# Side-chain swaps in a minibinder against a CdiA nuclease domain protein

The surface covered by the binder consisted of helices and adjoining loops, rich in lysine and arginine but interrupted by a patch of aspartates. It belonged to the tRNA nuclease CdiA C-terminal domain-containing protein of *Bifidobacterium moraviense*.

Target sequence: MRSSADVRKTPSGLSAVRHDDGYWIETGASPDSNERAVAKQLSDLGHDVVFRKLSDERNVKTSDFYIDDEPWELKTLHGAGKNTVTNALKKAKKQSSRVILEISDCPKPLSQIADDCLDKLRRPNSSIVEIVLLCNGSIERRLTR

Starting minibinder, 91 residues: QSEAEIRELEEIIRRLQRRARRAMRRIKRYAREAAAGDPEAAEEIQDDLAELRYIYRRLRRVRRRLRRAENGGDGSESEEDLFEDEDDEDQ

Backbone model:
């Protein structure tokens, strides 16, 4: 028998079911293994994590998650190029003002990634207000405007 | 005490100058991408131009404050001008 603690409404107004790993999945959402790993890591850290159902509407973009009731977009960094961070942020800002950068496999130094993020966050017209750097299950930086 | 303030203000100026150089390099890159048809690059240019305008305004205020500190706090500027610089023009 499923308890009421395993079903909830999300900020989208949709139903979501609690996963054994502690995060929630909206009806119709289909997270991949990397997204599930990030959700588990954030849930283990005590955050309220919801996988969002993707919109079927043309030209409507949705972020990947609600985390503590805010929309968040995930980008996973792989490259060491000088534009790796700025390209990821350029893409992510179309989907959310809050971005998680998963950097476990990114060869750039943490301080360099953070500096690149701050250069974009500090801009007066920046639509991004918060960036979290997630590495191997730990939040290494939380950068805000 | 005045020497410590002068060093601090000079460091702020160097940091702002580095930020401005980085913003200008991004604008050069985004201009090439926008010319190639990337509309998101055009949006990035506008954000970096706003950043440059903010940085140069900050540099003016910090340089004015440095001038006052080098003169022992007895610069050419009134107390009102000092507060206006610190309060008004961050928007």

All structures and outcomes here were computed, and none was measured in a laboratory.

The binder's first helix placed R22 and R26 against the target's D119, while its acidic second helix faced the target's K90, K93, K94, K120 and R123. A script made each candidate by swapping residues in the best design so far.

## D48Y

Binder D48, in the second helix, formed a salt bridge with target R123. The prediction was that D48Y likely disfavored complex formation, and heavily. No reliable binding geometry emerged, and the swap was dropped. Tyrosine presumably removed a useful charge while adding bulk.

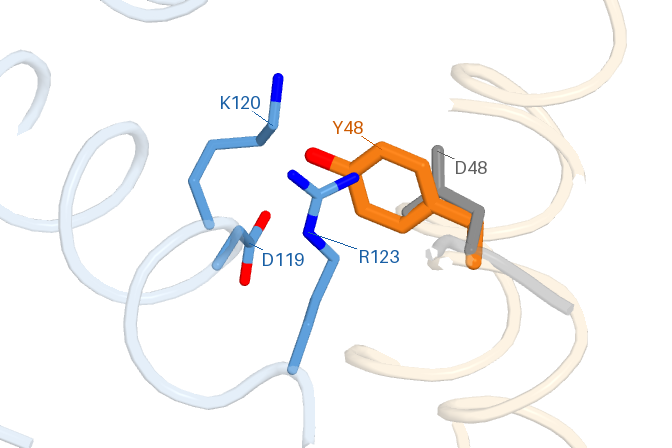
D48Y is overlaid on the earlier pose, with the old side chain gray, the new one orange and target D119, K120 and R123 blue. These views use one predicted model apiece and draw its polar contacts as dashes; only those that persist from model to model count as bonds in the text.

## E40D

Binder E40, early in the second helix, rested against target K90 and K94. Predicted binding after E40D was improved, tentatively, and the swap was kept. The aspartate formed a salt bridge with target K94, and binder R29 gained a hydrogen bond to target N87. The shorter side chain may have positioned the same charge better.

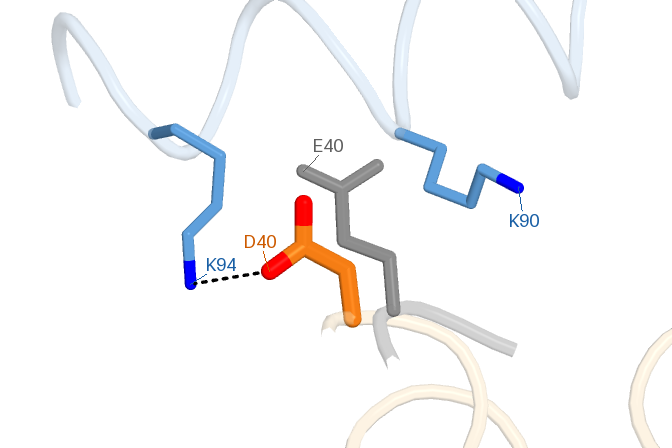
E40D is shown beside target K90 and K94.

## D48N+E51R

Both second-helix residues met target R123, D48 through a salt bridge and E51 through packing. It seemed from the modelling that the D48N+E51R variant bound far less strongly than the best design so far. It lacked a dependable docking arrangement and was discarded. Removing acids and adding a positive charge beside an arginine probably hurt, although the swaps were not tested separately.

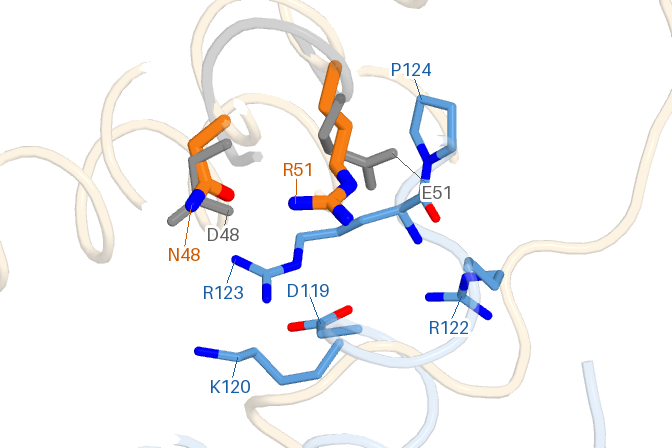
D48N+E51R is overlaid on the earlier pose near target D119, K120, R122, R123 and P124.

## R26Y+E51Y

Binder R26, in the first helix, paired with target D119 but lay near the like charges of K120 and R123. Binder E51 leaned on that same R123. Think of R26Y+E51Y as a large upgrade to predicted binding. Both swaps were carried forward.

Y26 settled against target T86, and Y51 against target R122, R123 and P124. Binder R22 gained salt bridges to target D115 and D116. Meanwhile, binder E44 and D47 lost their bridges to target R123, and binder Y30 its hydrogen bond to target K120. Aromatic packing and reduced repulsion plausibly outweighed these losses, but neither tyrosine could be credited alone.

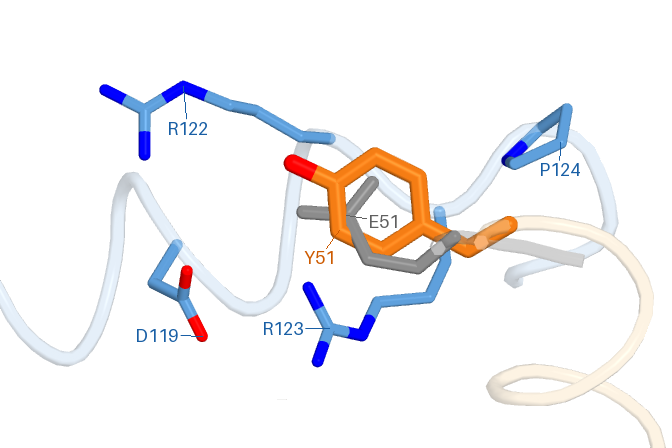
E51Y is shown with target D119, R122, R123 and P124.

## D47E+D88I

Binder D47, in the second helix, bridged to target K93 and touched R123 and N125. Binder D88, in the third helix, had no lasting contact. What followed from D47E+D88I was no net effect on predicted binding, and the pair was left behind.

E47 retained target K93 and R123 but lost N125, while I88 reached target L118 and L121. That new hydrophobic contact brought no evident overall benefit.

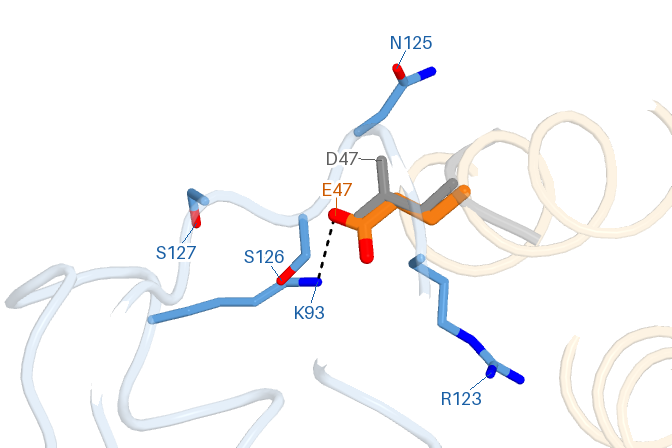
D47E is shown near target K93, R123, N125, S126 and S127.

## Y30N+Y51F

Binder Y30, in the first helix, only grazed target T86, K90 and K120, whereas binder Y51 lay against target R122, R123 and P124. Computed binding after Y30N+Y51F was far worse than that of the best design so far. The candidate could not be placed reliably and was rejected. Losing the ring at position 30, the hydroxyl at position 51, or both could have been responsible.

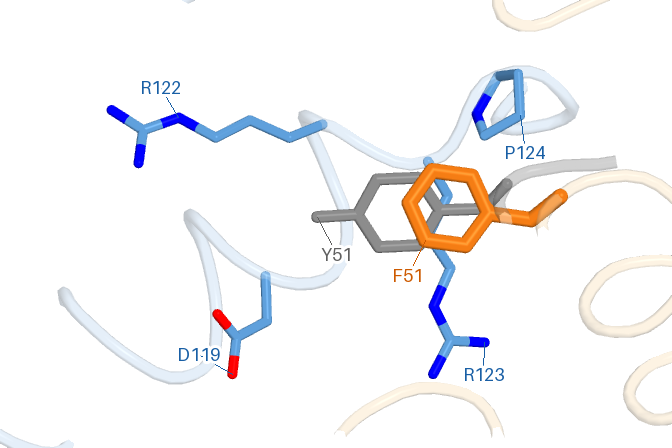
Y51F is shown with target D119, R122, R123 and P124.

## R22D

Binder R22, in the first helix, formed salt bridges with target D115, D116 and D119. As modelled, R22D likely disfavored complex formation by a wide margin. No convincing complex appeared, and arginine stayed. An aspartate facing this acidic patch probably turned attraction into repulsion.

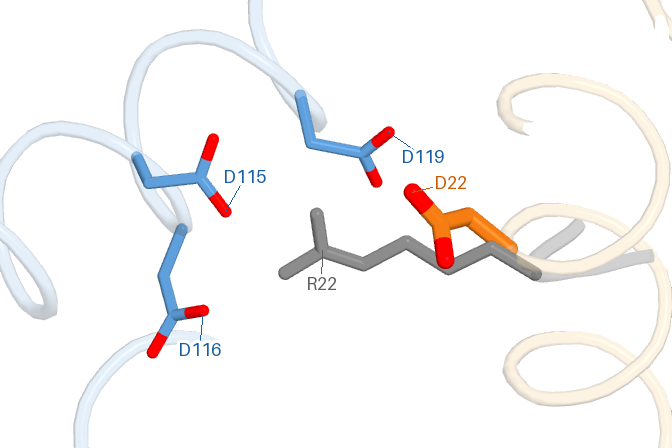
R22D is overlaid on the earlier pose beside target D115, D116 and D119.

## R19N+R22Q

Binder R19, in the first helix, pressed against target R122 despite their like charges, and binder R22 engaged the acidic patch. Predicted binding after R19N+R22Q was, tentatively, much reduced. The binder's placement became uncertain, and neither swap was kept. Glutamine's inability to form salt bridges was a plausible cause, though R19N may have contributed.

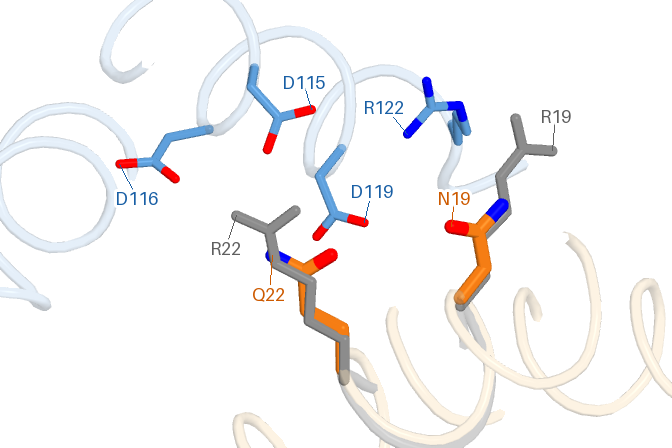
R19N+R22Q is overlaid on the earlier pose near target D115, D116, D119 and R122.

## R19E+A41D

Binder R19 lay against target R122, and binder A41, in the second helix, just brushed target K90. The R19E+A41D variant seemed, in the prediction, to bind far less strongly than the best design so far. It yielded no trustworthy arrangement and was dropped. The contacts did not explain this, since both new acids would have been near positive target residues.

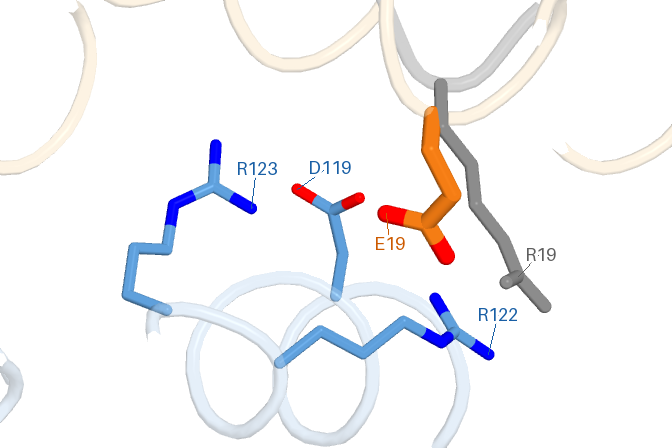
R19E is overlaid on the earlier pose near target D119, R122 and R123.

## E89G

Binder E89, in the third helix, had no persistent contact with the target. Think of E89G as a neutral swap for predicted binding. It was not adopted. Glycine made no stable contact either, and binder D47 lost its packing with target N125. The position probably contributed little to the interface.

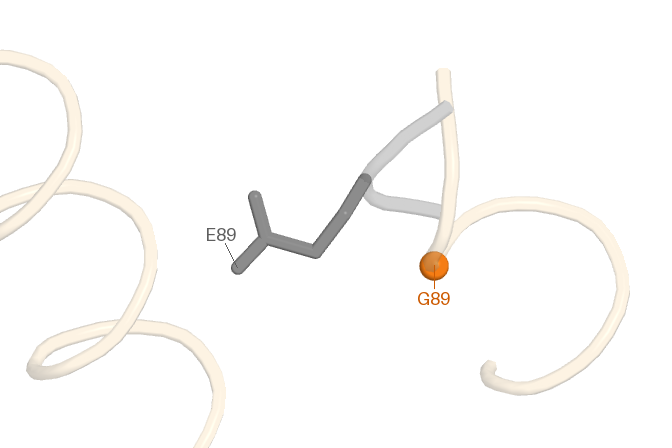
E89G is shown with the old binder laid onto the new pose and no target residue near enough to draw.

## R19S

The binder was next changed by R19S alone, removing the arginine beside target R122. What followed for modelled binding was no net change, so R19 remained.

S19 hydrogen-bonded to target D119, and binder Y26 to target D116. Binder R22 lost its bridge to target D116, and binder R29 its hydrogen bond to target T86. These shifts may have cancelled out. Arginine thus appeared dispensable at position 19, so its loss alone was unlikely to explain the earlier setbacks.

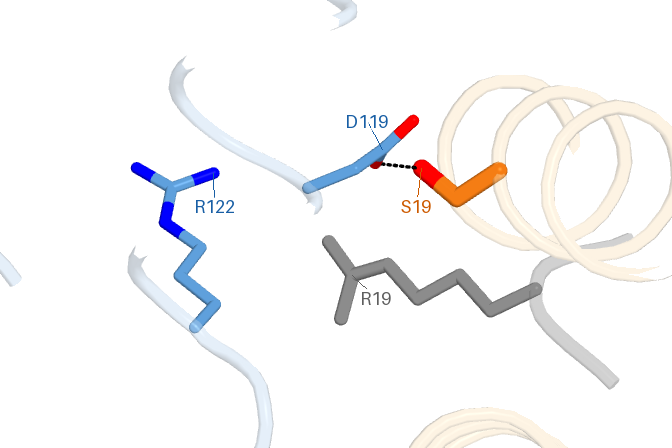
R19S is shown beside target D119 and R122.

## D38F+A50V

Binder D38, in the loop between the first two helices, paired with target K90. Binder A50, in the second helix, lightly touched target P124 and N125. Expected binding after D38F+A50V was far poorer than that of the best design so far. With no well-defined complex, the pair was discarded. The lost charge pair was a reasonable suspect, but crowding by valine could not be excluded.

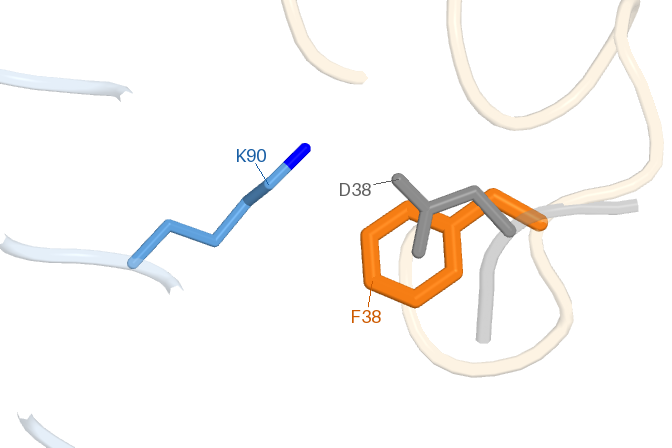
D38F is overlaid on the earlier pose beside target K90.

## Y51D

Binder Y51 covered target R122, R123 and P124. By the computation, Y51D likely disfavored complex formation severely. No credible binding mode was found, and tyrosine was retained. Even beside arginines, this position apparently benefited more from a broad ring than from a short acid.

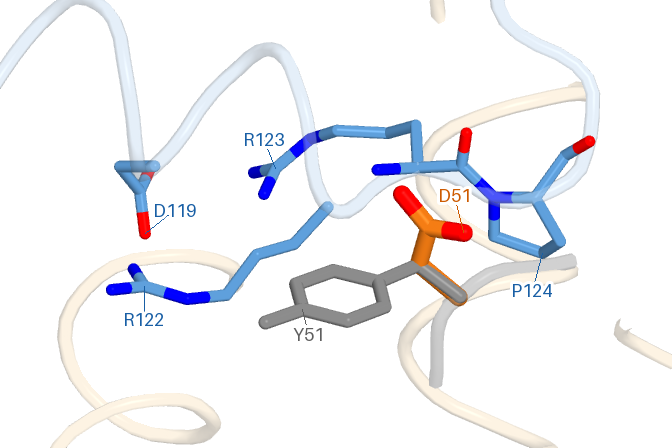
Y51D is overlaid on the earlier pose near target D119, R122, R123 and P124.

## R19H+R22T

Binder R19 touched target R122, while binder R22 bridged to target D115, D116 and D119. Modelled binding after R19H+R22T was, tentatively, sharply reduced. The binder had no assured position, and the swaps were rejected. Because position 19 had tolerated serine, losing the long, positive side chain at position 22 was the likelier cause.

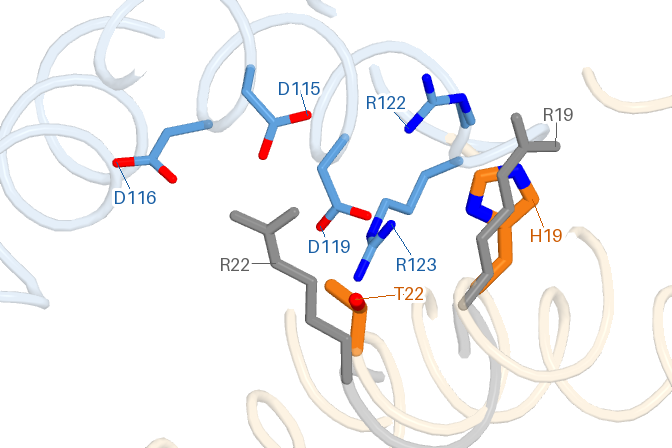
R19H+R22T is overlaid on the earlier pose near target D115, D116, D119, R122 and R123.

## R29G+D90E

Binder R29, in the first helix, hydrogen-bonded to target N83, T86 and N87 but sat near the positive K90. Binder D90, in the terminal loop, had no regular target partner. It seemed from the prediction that the R29G+D90E variant bound more strongly than the best design so far, and both swaps were kept.

G29 scarcely reached target N83, and E90 remained unengaged. Binder Y26 gained a hydrogen bond to target D116, while binder R22 lost its bridge there and shifted its packing from target D119 to D115. Removing bulk and repulsion at position 29 may have let the helix settle better, although neither swap was tested alone.

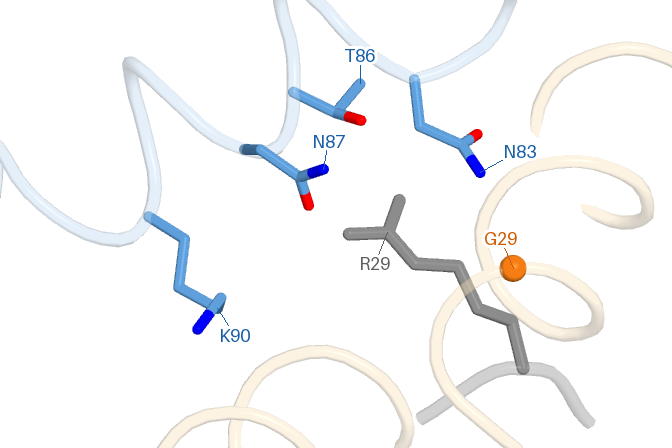
R29G is shown with target N83, T86, N87 and K90.

## A50E+D88I

Binder A50 skimmed target P124 and N125, and binder D88 made no sustained contact. Think of A50E+D88I as neutral for predicted binding. The pair was not carried forward.

E50 rested on target P124, and I88 on target L118, L121, R122 and R145. Binder E89 added a backbone hydrogen bond with target T144, and binder E90 a salt bridge with target R141. The cost of holding the tail in place may have offset these additions.

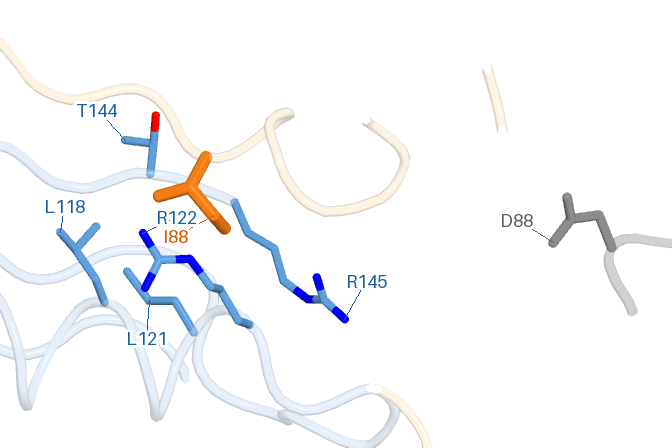
D88I is shown near target L118, L121, R122, T144 and R145, with the old binder laid onto the new pose.

## The final design and the target's preferences

The best design overall carried R26Y+R29G+E40D+E51Y+D90E. It was predicted to bind far better than the starting design, with a confidently modelled interface.

Final sequence: QSEAEIRELEEIIRRLQRRARRAMRYIKGYAREAAAGDPDAAEEIQDDLAYLRYIYRRLRRVRRRLRRAENGGDGSESEEDLFEDEDDEEQ

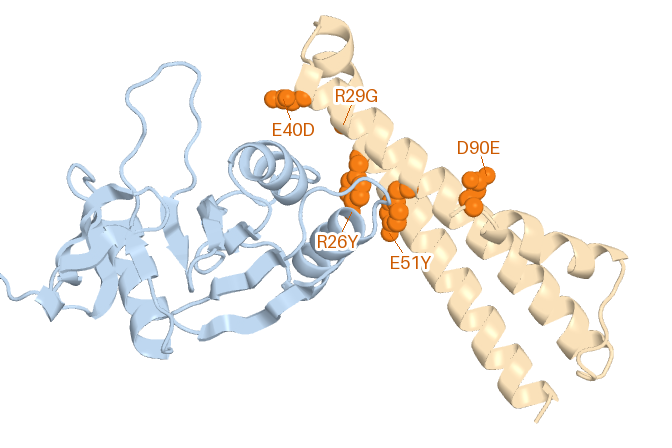
The whole final complex shows the target in pale blue, the binder in pale orange and side chains that differ from the start as orange spheres.

The predictions favored a binder that matched charge locally. Its R22 faced the target's acidic patch, and every candidate that replaced it fared far worse. Its acids D38, D40, E43, E44, D47 and D48 met the target's K90, K93, K94, K120 and R123, with aspartate preferred over glutamate at position 40.

Tyrosines supplied much of the packing in the final model. Binder Y26 and Y51 both hydrogen-bonded to target D119, with Y26 lying against target T86, D116 and K120, and Y51 against target R122, R123 and P124. Binder Y30 met target T86 and K90. Binder R25 engaged target K82 and D116, and binder Y54 touched target P124, though neither position was varied.

The predictions argued against removing the charges at binder positions 22 and 48 or putting a short acid at 51. Less certainly, they favored keeping D38 and Y30 and having a small residue at 29. Position 19 accepted serine, and candidates with extra tail contacts showed no predicted gain.